# Tuning a minibinder against ribosomal protein uS4

The target was uS4, a protein of the small ribosomal subunit, from an unclassified member of Candidatus Hydrogenedentes.

Target sequence: MYYGGIMERQMRRIFDQARRLGGNTGTNLLMLLECRLDTVVWRLGFAPTIFGARQMVNHCHVLVNGQKVNIPSYLVKPGMVISIRQRSRDIAIIKNGVENPPLALPEYLQREAKSFEGKLIATPNSATIPVKFDTTSIIGFYSR

Starting binder, 79 residues: MKIDFDKEFSDEELTKIIKYLFKKMLEMLKNYDPESPAYYEVFYFLFSFGFVDSPEDIEKAKKELKEEIEKLDKLEKEQ

Co-folded model of the target and the binder:
Amino acid sequence: MYYGGIMERQMRRIFDQARRLGGNTGTNLLMLLECRLDTVVWRLGFAPTIFGARQMVNHCHVLVNGQKVNIPSYLVKPGMVISIRQRSRDIAIIKNGVENPPLALPEYLQREAKSFEGKLIATPNSATIPVKFDTTSIIGFYSR
Amino acid sequence: MKIDFDKEFSDEELTKIIKYLFKKMLEMLKNYDPESPAYYEVFYFLFSFGFVDSPEDIEKAKKELKEEIEKLDKLEKEQ
């Protein structure tokens, strides 16, 4: 049996995780990617890049339901509140993202204007994830 | 290529899907300006799949994607 390199094996593991959740594998794959804590922090506008969002989580700037969580891969579920700890709210990058959000929030996220809190209110799927490049082409090219 | 995520995939089918996805990721990287927000969306996919840890890794990731595709192409020819 052939196995490709490390990337192929990593991708296969993620697919298997999405499959084991039951239901639509493509929807589950997108959910697993979008519901990472670092991704949610980025989508909420608290950091200008996903790399910056990961560092923000690693450095304990982020609370989940009021508790510090420093695990970027922490799976955020609907109903959870993501916030910036009080003493981190003066950090210029965070304050700028709160005051001047770079993009509209996806339907599954909620954050009031100028708030340092946001909430995951629904499970992300291919119809609700914002697309800057044709991400549905990666996951949903099935129609072609 | 049509992929129906509502069905089970054999190992062979999943390998073909993964090769296709690697090709799409590489194509998207070729078409994006590194200084644009859209480039960070491609980085998001690479990052989420564990292929990069920082923007500096993107050129390495392109090389690795090409190598992975070549390995999978060789497997198909040996079938």

All structures and outcomes here were computed rather than measured, with each change in binding reflecting how a model rated the predicted interface. Residues belong to the binder unless marked as the target's.

The starting design met the target with three helices. Helix 1 laid L14, I17, I18, L21, F22 and M25 along a target helix bearing M7, M11 and F15, while binder M28 reached target F133 and I138. On helix 2, Y44, F45, S48 and F49 gathered around target L33. Helix 3 covered target M7, and its E68 hydrogen-bonded to the backbone there. Each mutant was compared with the parent sequence, meaning the best design up to that point.

## 1. I3W and K71Y

The mutant combining I3W and K71Y ranked about the same as the parent sequence, and neither mutation was kept. W3, like the isoleucine, only skimmed the target. Y71 settled against target G4 and G5, but L21 and M25 lost their packing on target M11, so gains and losses may have cancelled.

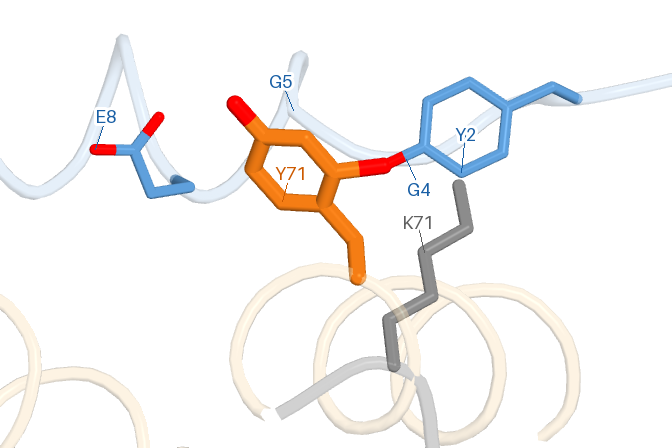
K71Y is shown with the old side chain in gray, the new one in orange, and target Y2, G4, G5 and E8 in blue. These views use one predicted model apiece and draw its polar contacts as dashes; some don't hold up in repeat predictions, and the text doesn't count them.

## 2. L72Y

L72Y ranked worse and was discarded. Near the end of helix 3, leucine had rested against target E8, whereas tyrosine hydrogen-bonded to it. L21, M25 and M28 all lost hydrophobic contacts, suggesting that the larger ring disturbed how helix 1 sat.

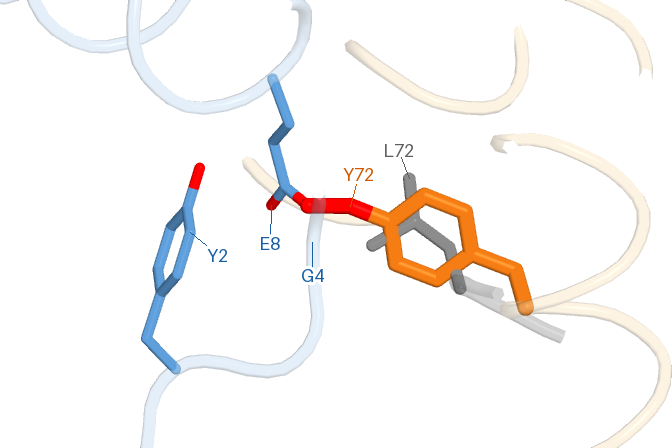
L72Y beside target Y2, G4 and E8.

## 3. M28Q

With M28Q, the design ranked far worse and was dropped. Methionine had lain against target F133 and I138, greasy partners that probably suited a polar amide poorly. The mutant could not be placed reliably on the target, leaving its contacts unknown.

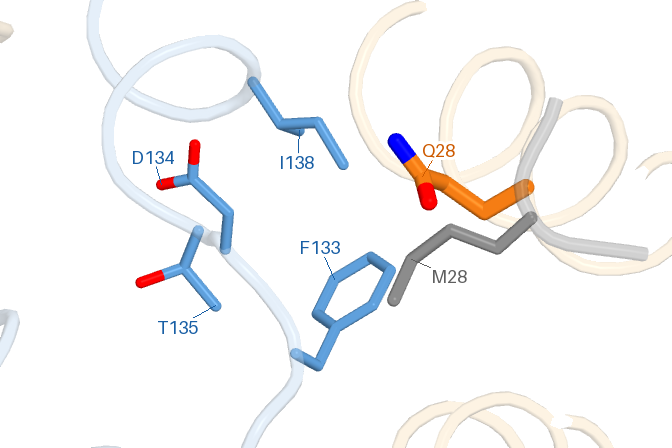
M28Q with target F133, D134, T135 and I138.

## 4. L72G

L72G was predicted to bind far more weakly, so leucine stayed. No dependable arrangement of the complex emerged. Glycine removed the side chain that had met target E8, and its flexibility may also have frayed helix 3.

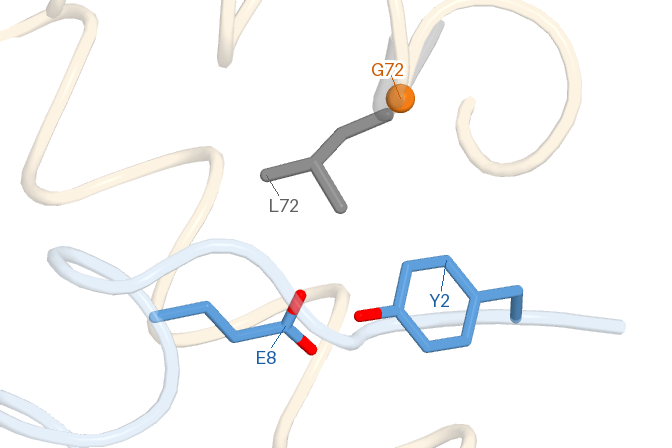
L72G near target Y2 and E8.

## 5. Y44W and K71R

Together, Y44W and K71R ranked better, and this mutant became the parent sequence. Y44 had touched target L33 and E34 and hydrogen-bonded to the latter. The broader tryptophan kept the packing, extended it to target T39, W42 and I50, and hydrogen-bonded to target T39 instead.

On helix 3, K71 had only grazed target G5, while R71 lay against target G4 and formed a salt bridge with target E8. Either the fuller packing or the charge pair could explain the gain, since neither mutation was tested alone.

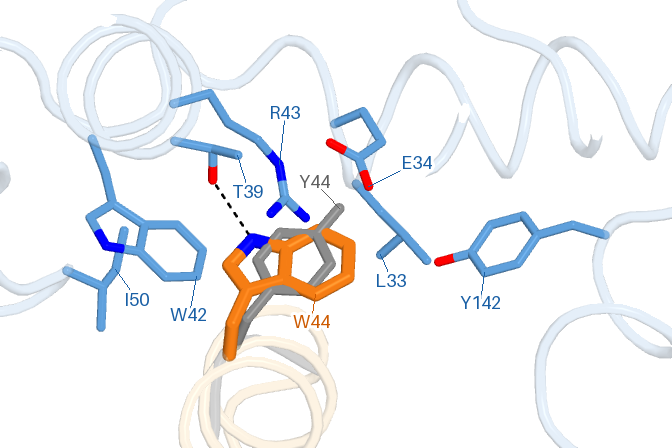
Y44W among target L33, E34, T39, W42 and I50.

## 6. F43E

F43E was predicted to bind more tightly and was carried forward. On helix 2, phenylalanine had contacted target I50 and F51, and glutamate retained only the latter. In the following loop, however, the backbones of G50 and D53 gained hydrogen bonds to target Q10 and R54, and V52 met target F51. Removing the ring may have let that loop settle closer, outweighing a lost contact between M25 and target M11.

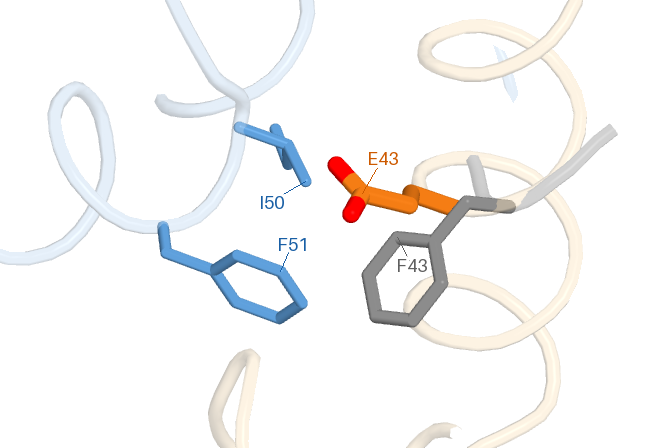
F43E next to target I50 and F51.

## 7. M28E and L72S

Pairing M28E with L72S ranked far worse, and both were rejected. M28 had lightly touched target T135 and I138, and L72 target E8. Afterwards, E28 only brushed target D134 and S72 had no lasting partner. The binder moved, breaking contacts made by F5 and D6. A charge beside a hydrophobic patch or the missing leucine could have been responsible.

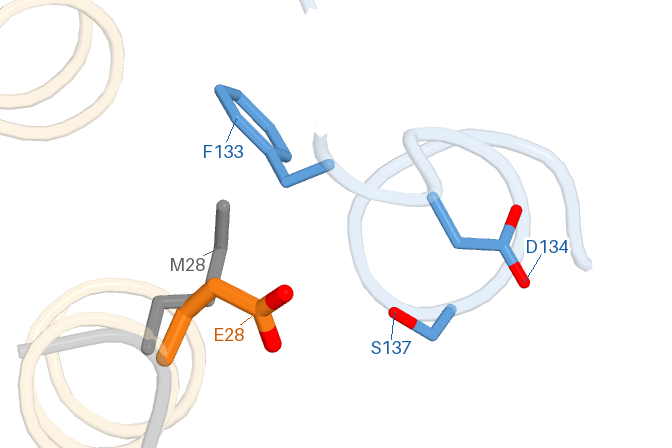
M28E near target F133, D134 and S137, with the old binder laid onto the new pose.

## 8. I3L and M25I

I3L with M25I left predicted binding essentially unchanged, and the parent sequence stood. Position 3 had no persistent target contact with either side chain. Isoleucine at 25 gave up only a faint touch on target M11, so there was apparently little to lose.

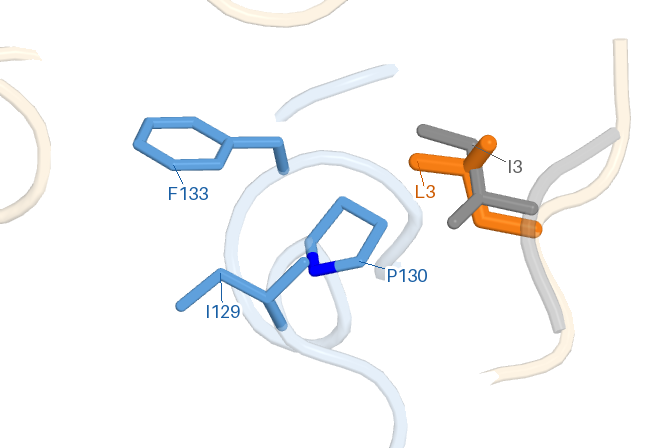
I3L with target I129, P130 and F133.

## 9. E68L

The E68L mutant was predicted to bind far more weakly and was set aside. Although close to the like-charged target E8, glutamate had packed on target G5 and M7 and hydrogen-bonded to the backbone of target I6 and M7. Leucine merely leaned on target G4. Exposed backbone NH groups at the start of a helix welcome a carboxylate, and losing this cap probably caused the drop.

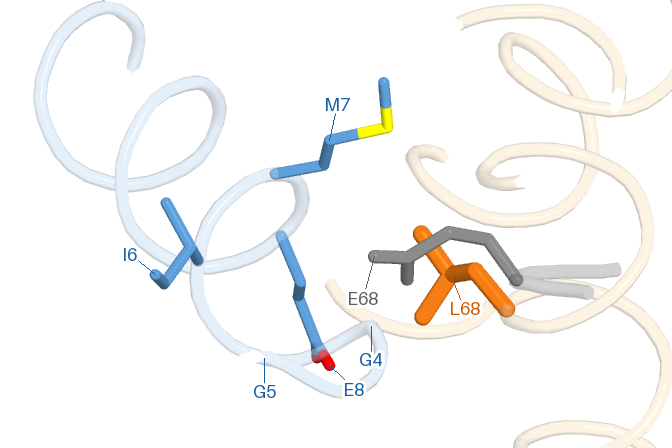
E68L facing target G4, G5, I6, M7 and E8.

## 10. D11A

D11A ranked level with the parent sequence and was not adopted. Aspartate and alanine both made only marginal contact with target R12 from helix 1. A new contact between I18 and target F15 brought no evident benefit.

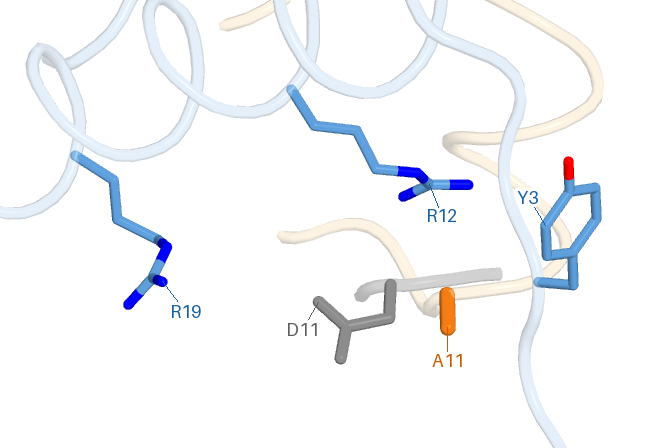
D11A with target Y3, R12 and R19.

## 11. L72Q

L72Q ranked far worse and went no further. Leucine's slight contact with target E8 disappeared, and the binder shifted, with helix 1 meeting target Y3 while F5 and D6 lost contacts. So small a direct contact hardly explains the result. Because tyrosine and glycine also fared poorly, leucine may have been supporting the binder's own fold.

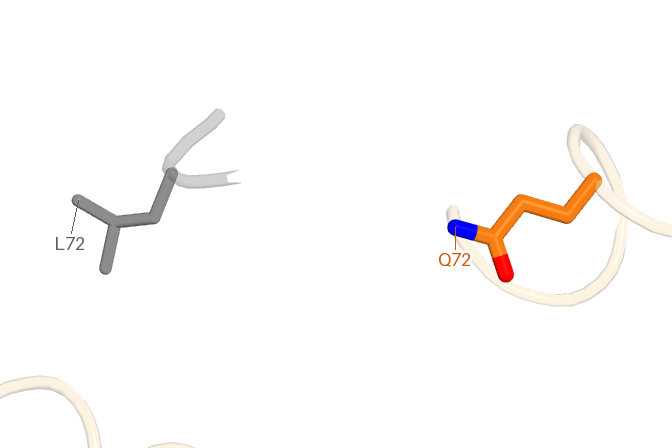
L72Q with the old binder laid onto the new pose and no target residue close enough to draw.

## 12. F49E

Predicted binding was far weaker with F49E, so phenylalanine remained. Its ring had nestled against target M11, I14 and L33, of which glutamate reached only L33. The binder changed position, and Y40, E41 and W44 lost interactions along helix 2. Putting a charge against this hydrophobic patch was probably too costly.

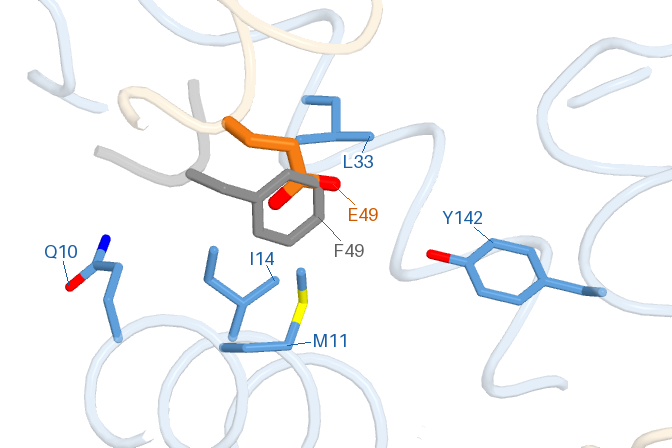
F49E among target Q10, M11, I14, L33 and Y142.

## 13. F22L

F22L made no clear difference to the ranking and was not kept. Phenylalanine had spanned target M7, E8 and M11, while the shorter leucine reached only M11. Meanwhile, I18 gained target F15, and E68 traded its backbone bonds with target I6 and M7 for one with target E8. An aromatic ring appeared dispensable here.

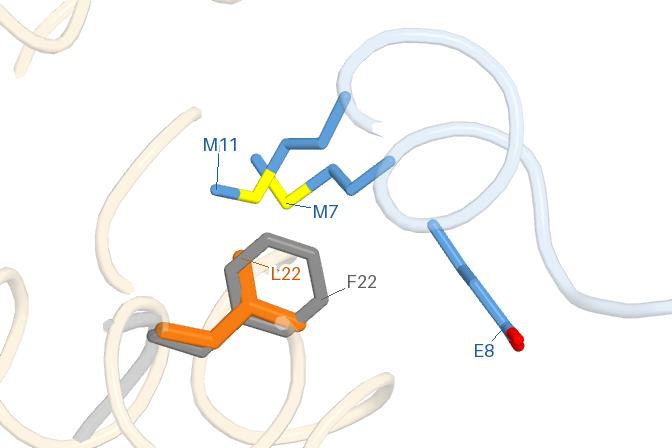
F22L opposite target M7, E8 and M11.

## 14. S48N

The S48N mutant ranked worse, and serine was retained. Serine had only just reached target L33, whereas asparagine pressed against it. Elsewhere, L21 gained target F133 and D6 lost its hydrogen bond to target N24. The added contact may have been unfavorable because it set a larger polar group against a hydrophobic side chain.

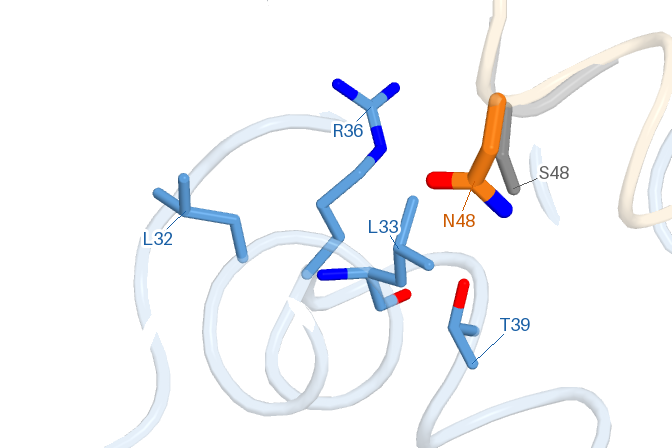
S48N beside target L32, L33, R36 and T39.

## 15. D6L

D6L was predicted to bind about as tightly as the parent sequence, which stayed in place. Leucine lost aspartate's hydrogen bond to target N24 and found no replacement. That loop bond seemed to contribute little, as often happens when water can compete for both partners.

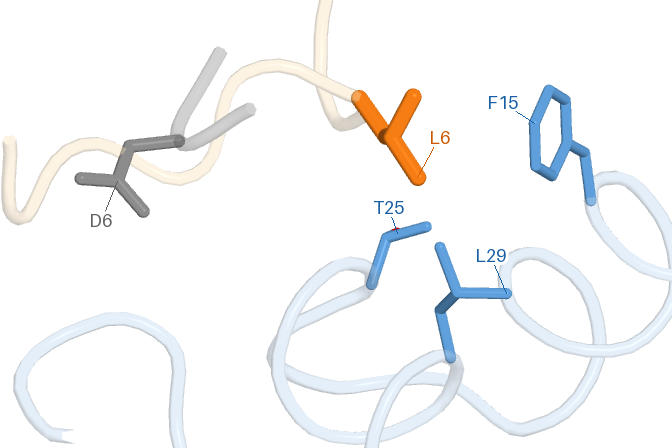
D6L near target F15, T25 and L29, with the old binder overlaid on the new pose.

## 16. S54L

S54L ranked far worse and was discarded. In the loop before helix 3, serine had skimmed target F51. Leucine instead contacted target M7 in a displaced complex, where I18, Y40 and W44 each lost packing. The new hydrophobic side chain may have favored a poorer overall fit.

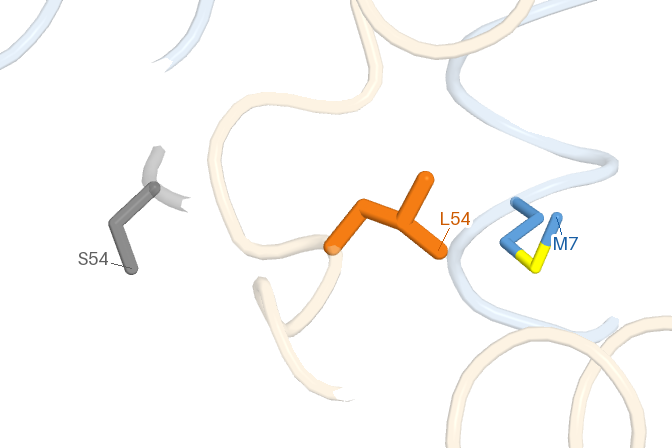
S54L and target M7, with the old binder overlaid on the new pose.

## 17. Y20E

The ranking held about steady with Y20E, which was not carried forward. Neither side chain engaged the target consistently, which may explain why this helix 1 position tolerated a charge. The binder did shift, and the F49 backbone gained a hydrogen bond to target Q10, to no net effect.

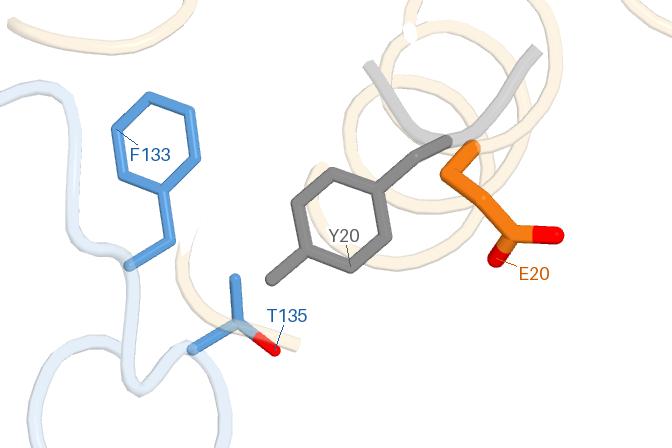
Y20E near target F133 and T135.

## 18. F22M

F22M ranked better and joined the parent sequence. Unlike leucine, methionine preserved phenylalanine's reach across target M7, E8 and M11. E68 added a hydrogen bond to the backbone of target E8 and Y40 gained target P48, although F49 lost target L33. The unchanged partners at position 22 do not explain the gain, but a long, flexible side chain may have eased the surrounding fit.

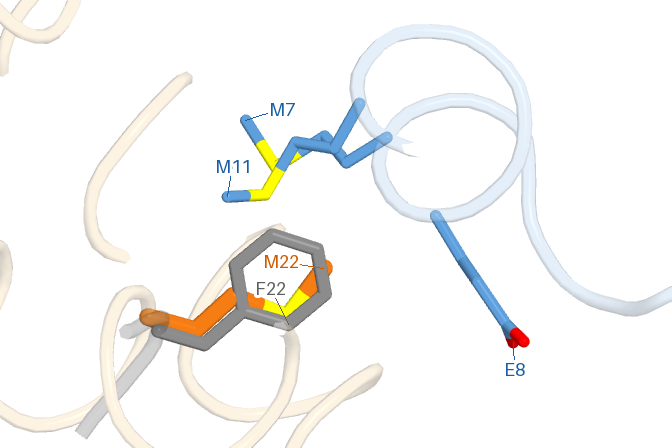
F22M opposite target M7, E8 and M11.

## 19. E43L and D53Q

E43L together with D53Q was predicted to bind more weakly, and neither was kept. E43 had rested on target F51, whereas leucine only grazed target I50 and F51. Q53 preserved the backbone bond to target R54 but replaced aspartate's salt bridge with a hydrogen bond. Farther away, D11 lost a salt bridge to target R19. Weaker charge pairing is a plausible cause, though the effects of the two mutations could not be separated.

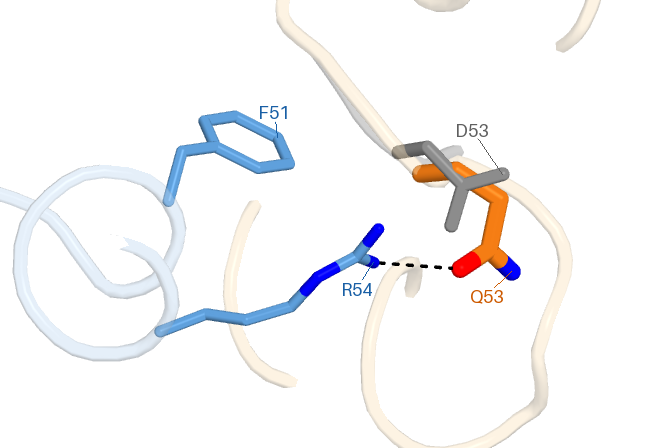
D53Q beside target F51 and R54.

## The resulting design

The best design was mutant 18, carrying F22M, F43E, Y44W and K71R. It ranked far better than the start, and its interface was predicted with confidence.

Final sequence: MKIDFDKEFSDEELTKIIKYLMKKMLEMLKNYDPESPAYYEVEWFLFSFGFVDSPEDIEKAKKELKEEIERLDKLEKEQ

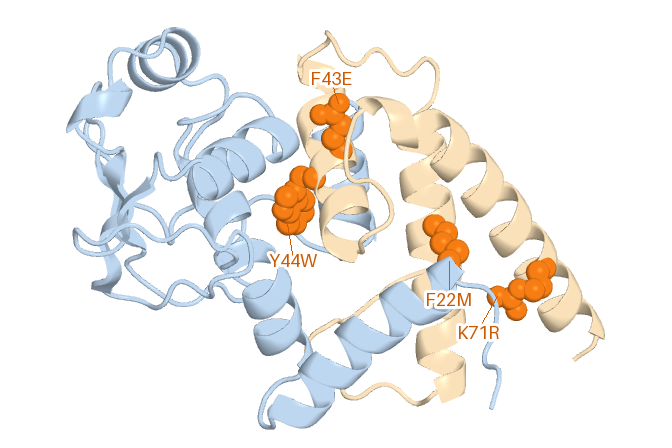
The whole final complex, with the target in pale blue, the binder in pale orange and the side chains that differ from the start as orange spheres.

## What this target wants from a binder

The predictions favored hydrophobic coverage of target M7, M11, I14 and F15, supplied by binder residues including I18, L21, M22, F49 and F51. At position 22, methionine was preferred to phenylalanine or leucine. A broad tryptophan at 44, reaching from target L33 to I50, was favored jointly with an arginine at 71 that paired with target E8.

Around that core, the models favored well-placed acidic residues, most clearly E68 against the backbone of target I6 to E8. Glutamate also outranked phenylalanine at 43, and D53 paired with target R54, though its separate value was untested.

The tested changes at positions 3, 6, 11, 20 and 25 made little difference. The predictions argued against polar replacements for M28, a charge at 49, asparagine at 48, and leucine at 54 or 68. They also favored keeping L72, where every replacement ranked worse even though the leucine had little contact with the target.